The target is a helix-turn-helix DNA binding domain protein.

Target sequence: MTTITARPLHVIADEIKRDWAKPYYGAVPYLDAMAALGDIDERYGCDSAESIVLHFLANSGTWRGAVARRIKKELTEILG

Starting antibody Fv: VH: QVQLVQSGAEVKKPGSSVKVSCKASGYNFRDSFLHWVRQAPGQGLEWMGEIFVWLDLTDYNQRFKGRVTITADESTSTAYMELSSLRSEDTAVYYCARELNQNGTYFDIWGQGTLVTVSS VL: DIVMTQTPLSLSVTPGQPASISCRSSQSLFSIIIGDALHWYLQKPGQSPQLLIYEASKRASGVPDRFSGSGSGTDFTLKISRVEAEDVGVYYCMQGKQRRRTFGQGTKLEIK

Every structure and every effect on binding described here is computed, not measured.

The first step is L:R99T (H: and L: mark the binder's heavy and light chains, target residues have no prefix, and each chain is numbered sequentially). This CDR-L3 arginine forms a salt bridge with E50 and lies against L54. The swap comes out behind in the prediction, so the starting design remains the template, the best design so far. The threonine cannot be placed reliably, which leaves the cause open.

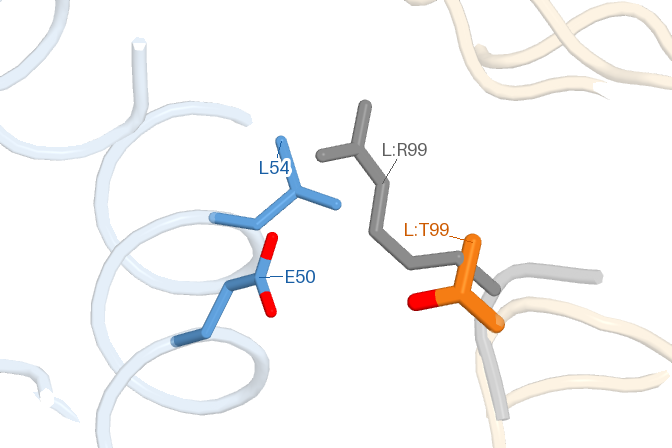
L:R99T beside E50 and L54, with the old side chain gray, the new one orange and target residues blue. Here and below, any dashes link polar atoms that lie close in one sampled model; the discussion ignores those that don't recur across predictions.

Next, H:F33W, H:F52W and L:I33H are made together. H:F33 touches L54 and A58, H:F52 touches L57 and A58, and L:I33 rests on P29, Y30 and I52. By the score, the variant is far inferior. Its modelled pose is uncertain. Bulkier rings may crowd the interface, or histidine may be too polar for its patch, but no single swap can be blamed.

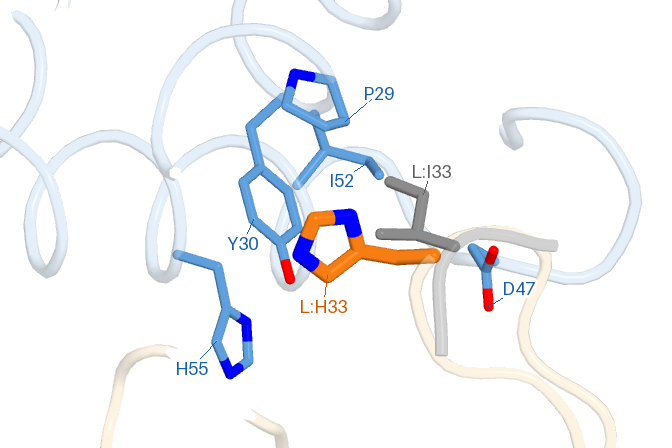
L:I33H, laid onto the earlier design's pose, with P29, Y30, D47, I52 and H55.

L:I33F changes only that CDR-L1 isoleucine on P29, Y30 and I52. It comes out far ahead in the prediction and becomes the template. Phenylalanine keeps those partners and adds A33, Y44 and D47, while neighboring L:I32 loses G45. The large, nonpolar ring probably fills this mostly hydrophobic patch more completely.

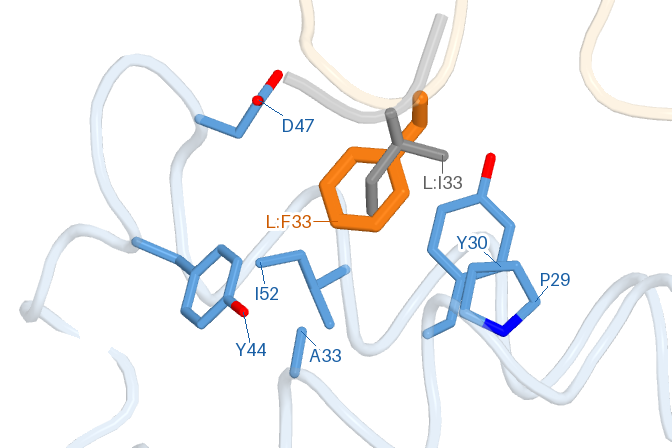
L:I33F among P29, Y30, A33, Y44, D47 and I52.

In the same loop, L:S31V replaces a serine that hydrogen-bonds to D47. The swap is predicted to be very harmful and is dropped. Valine only grazes D47, and L:F33 loses A33 and Y44, although L:K97 gains a salt bridge to D47. A branched, nonpolar group cannot offer the carboxylate a hydrogen bond, and it may also disturb the seating of the loop.

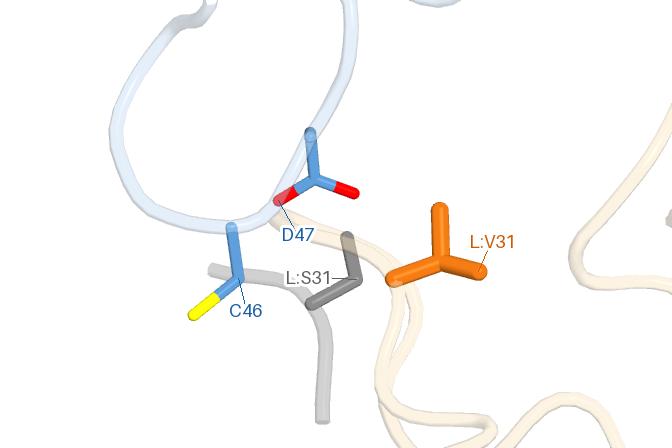
L:S31V next to C46 and D47.

L:R99F puts a ring in place of the arginine that pairs with E50 and leans on L54. This design falls far behind the template in the prediction. Phenylalanine touches E50, S51 and L54, so it does not lack contact. A rigid, bulky group may be awkward here, perhaps shielding the charge of E50 from water.

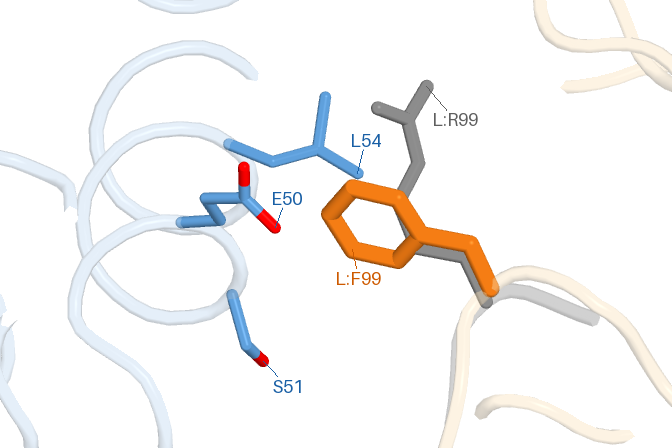
L:R99F with E50, S51 and L54.

In CDR-H2, H:W54E exchanges a tryptophan that, in the current template, rests against G61. The result is superior by the score, and the swap is carried forward. Glutamate forms a salt bridge with K72. An acid plausibly suits the surroundings of this lysine better than a large ring with little to lie on.

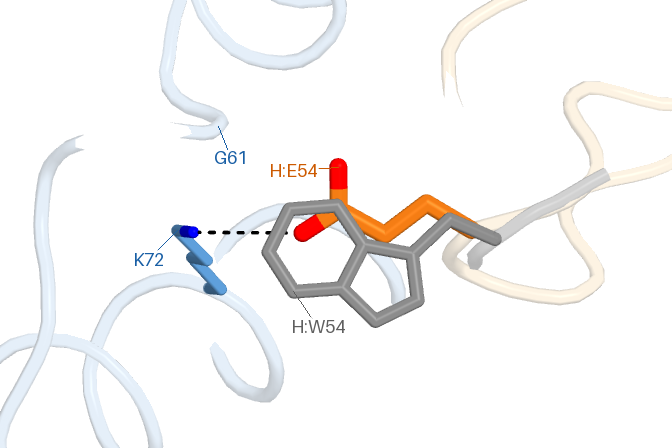
H:W54E near G61 and K72.

The next step combines H:F29L, H:E99A and L:F33L. H:F29 has no lasting contact with the target, H:E99 just brushes H55, and L:F33 spans P29, Y30, A33, Y44, D47 and I52. The prediction puts the variant about level with the template, which stays. Neither new heavy-chain residue engages the target, and L:L33 reaches only P29, Y30 and I52. Leucine may be an adequate hydrophobic substitute, or the other swaps may offset a loss.

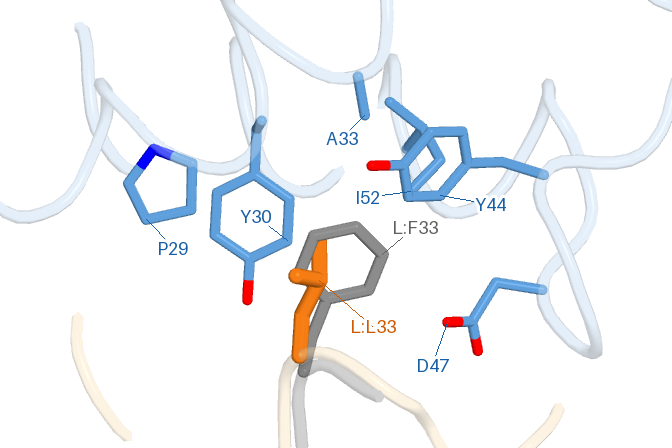
L:F33L among P29, Y30, A33, Y44, D47 and I52.

H:E99A then appears with H:L34I and H:G104P. Of the old residues, H:E99 skims H55, while H:L34 and H:G104 make no steady contact. Together the swaps are predicted to be helpful, and all three enter the template. The proline sits against H55, whereas H:I34 and H:A99 stay off the target. Elsewhere, H:F52 gains target L57, and H:L57 loses L54 and L79. Proline may both add packing and stiffen CDR-H3, but its share of the gain cannot be separated from the others'.

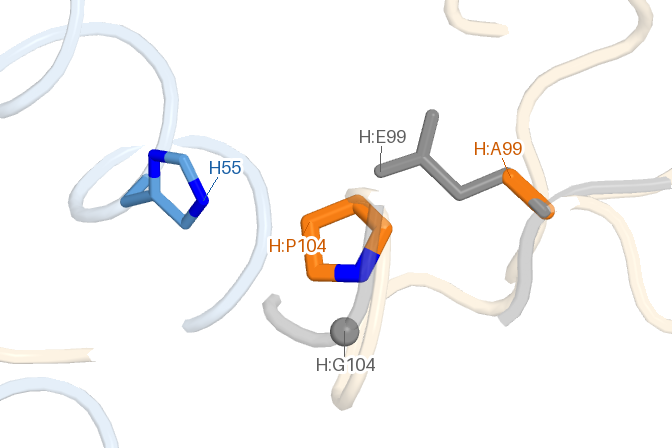
H:G104P and H:E99A near H55, with the old binder laid onto the new pose.

L:F33V shrinks the side chain that covers P29, Y30, A33, Y44, D47 and I52. The score rates it inferior, and phenylalanine stays. Valine holds on to Y30 alone, though L:I34 picks up H55. It is probably too short to span the patch.

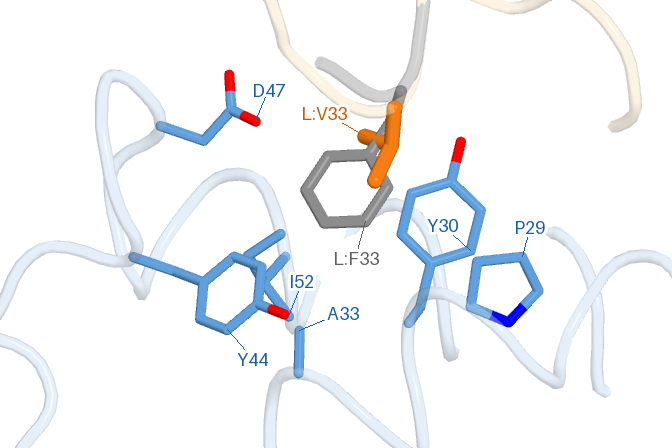
L:F33V with P29, Y30, A33, Y44, D47 and I52.

Three adjacent swaps follow: L:S31D, L:I32L and L:F33Y. The serine hydrogen-bonds to D47, the isoleucine touches Y44 and bonds to D47 through its backbone, and the phenylalanine fills the patch around Y30. The set comes out behind in the prediction and is discarded. L:L32 keeps the backbone bond and packs more widely, but L:D31 brings a negative charge close to D47, and L:Y33 touches only P29 and Y30. Repulsion and a poorly seated ring are both plausible causes.

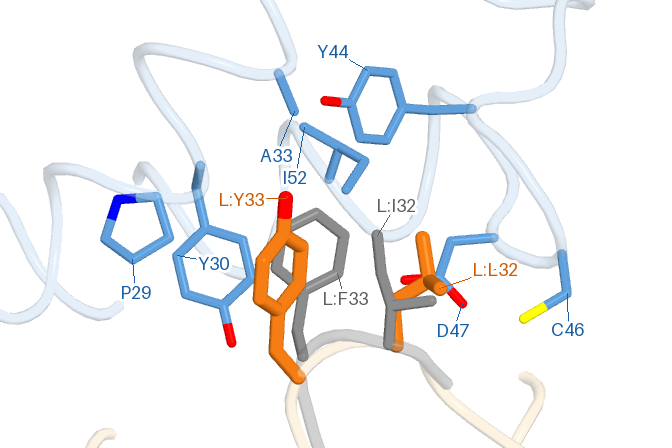
L:F33Y and L:I32L amid P29, Y30, A33, Y44, C46, D47 and I52.

L:I32K alters just the isoleucine that meets Y44 with its side chain and D47 with its backbone. It is predicted to be harmless but brings no gain, so the template is unchanged. Lysine gives up Y44 and preserves the bond to D47, which suggests that the main chain matters more here than the side chain.

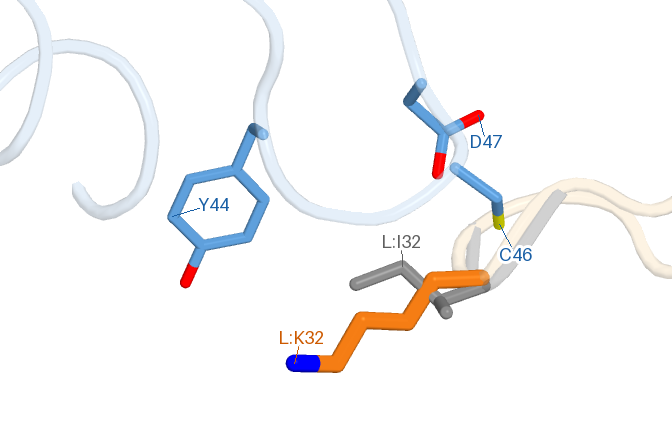
L:I32K beside Y44, C46 and D47.

Back in CDR-H2, H:L55F enlarges a leucine that lies on target L57, K72 and T76. By the score there is little to choose between them, and leucine is retained. The ring has the same partners. Nearby, H:F52 gains L54 and H:L57 trades T76 for L79, while H:F33 loses A58 and H:E54 loses its salt bridge. These shifts may roughly cancel.

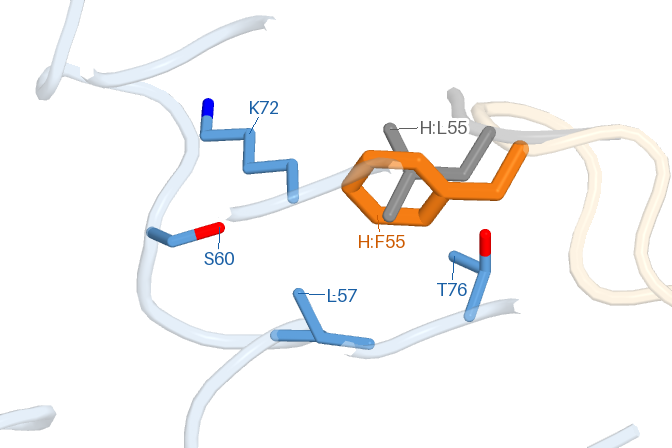
H:L55F against target L57, S60, K72 and T76.

H:L57Y replaces a leucine in contact with T76. The variant comes out about even in the prediction and is not adopted. Tyrosine touches L54, T76 and L79 and hydrogen-bonds to the backbone of G80, while H:N101 loses its bond to the backbone of A58. A bond to the target's last residue, which is likely to be mobile and exposed, may be worth little.

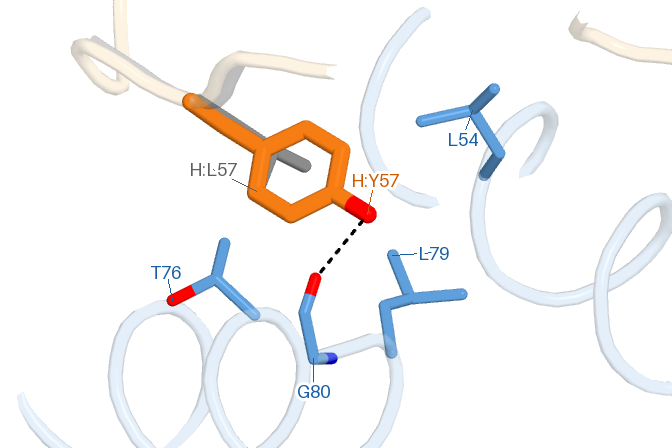
H:L57Y with L54, T76, L79 and G80.

Another step joins H:F33Y, H:F52Y and L:S31K. Between them the phenylalanines cover L54, L57 and A58, and the serine bonds to D47. The combination is predicted to be very harmful and is set aside. H:Y33 scarcely reaches L54 and A58, and H:Y52 bonds to the backbone of L57 but leaves A58. L:K31 turns toward S51 and H55, and L:F33 loses A33, Y44 and D47. The new hydrogen bonds seem not to repay the lost packing, though the swaps cannot be judged separately.

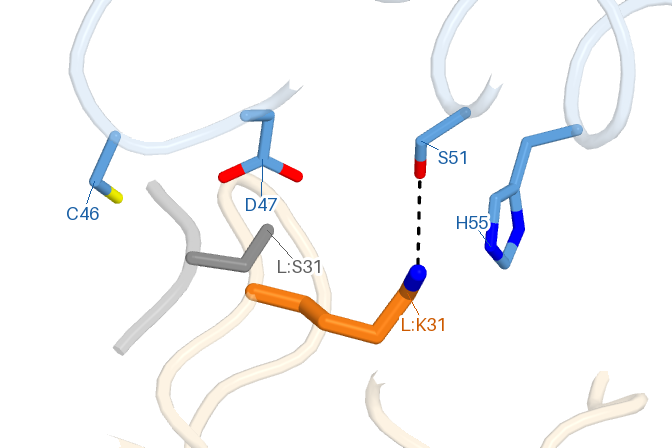
L:S31K near C46, D47, S51 and H55.

L:R99A trims away the arginine that contacts L54 and forms the salt bridge with E50. The swap is predicted to be harmless, with no advantage, and the template keeps arginine. Alanine has no stable contact with the target, so the salt bridge appears dispensable, at least in this template. The results with threonine and phenylalanine may therefore reflect their own shapes, or the earlier templates in which they sit.

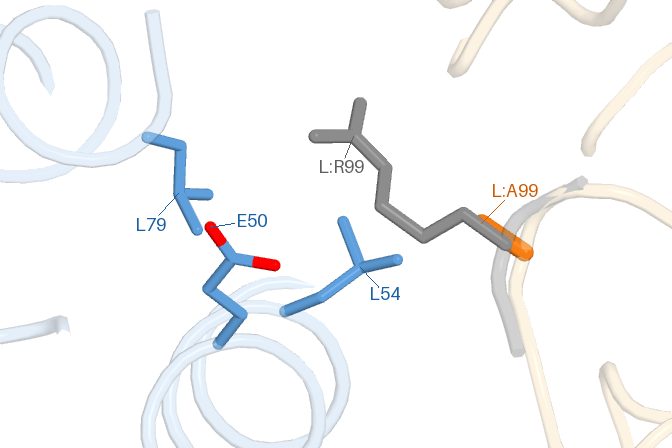
L:R99A with E50, L54 and L79.

H:F33V removes the CDR-H1 ring that lies over L54 and A58. This variant is inferior by the score. Valine makes no steady contact, H:F52 shifts from target L57 to L54, and H:L55 loses K72 and T76. The ring likely both covers the target helix and helps hold CDR-H2 in place against it.

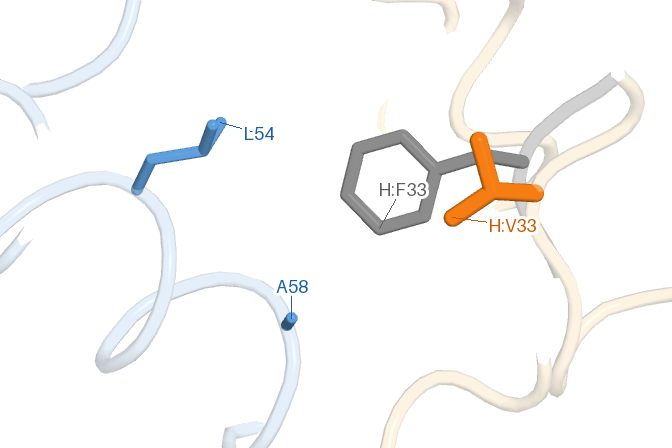
H:F33V beside L54 and A58.

The best design overall carries L:I33F, H:W54E, H:L34I, H:E99A and H:G104P. It comes out far ahead of the start in the prediction, and its interface is modelled with confidence.

Final design: VH: QVQLVQSGAEVKKPGSSVKVSCKASGYNFRDSFIHWVRQAPGQGLEWMGEIFVELDLTDYNQRFKGRVTITADESTSTAYMELSSLRSEDTAVYYCARALNQNPTYFDIWGQGTLVTVSS VL: DIVMTQTPLSLSVTPGQPASISCRSSQSLFSIFIGDALHWYLQKPGQSPQLLIYEASKRASGVPDRFSGSGSGTDFTLKISRVEAEDVGVYYCMQGKQRRRTFGQGTKLEIK

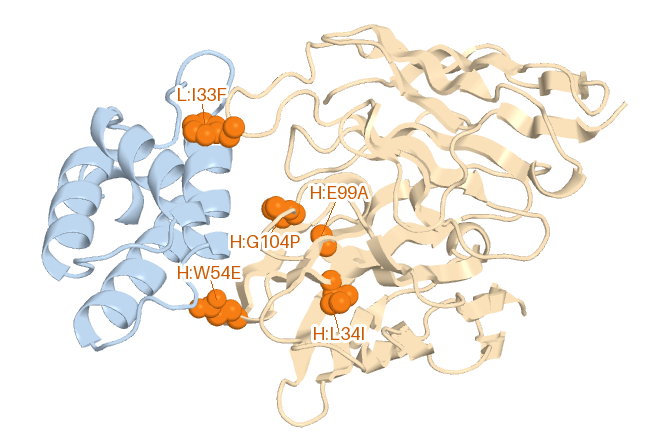
The whole final complex, with the target pale blue, the binder pale orange and side chains that differ from the start as orange spheres.

Against this target, the predictions favor hydrophobic cover of two areas. One is the patch around P29, Y30, Y44 and I52, well served by phenylalanine at L:33, with leucine a possible substitute. The other is the helix face bearing L54, L57 and A58, covered by H:F33 and H:F52 with support from H:L55. Around these, the predictions favor a small hydrogen-bond donor, serine, at L:31 facing D47, and glutamate at H:54 near K72. Proline at H:104, against H55, is favored as part of a set with H:I34 and H:A99.

There is some latitude at L:32, H:55 and H:57, and L:99 accepts arginine or alanine. The predictions argue against valine at L:31, L:33 or H:33, and against threonine or phenylalanine at L:99. On the weaker evidence of combined swaps, they also discourage a charge at L:31, a polar ring at L:33, and tyrosine or tryptophan at H:33 and H:52.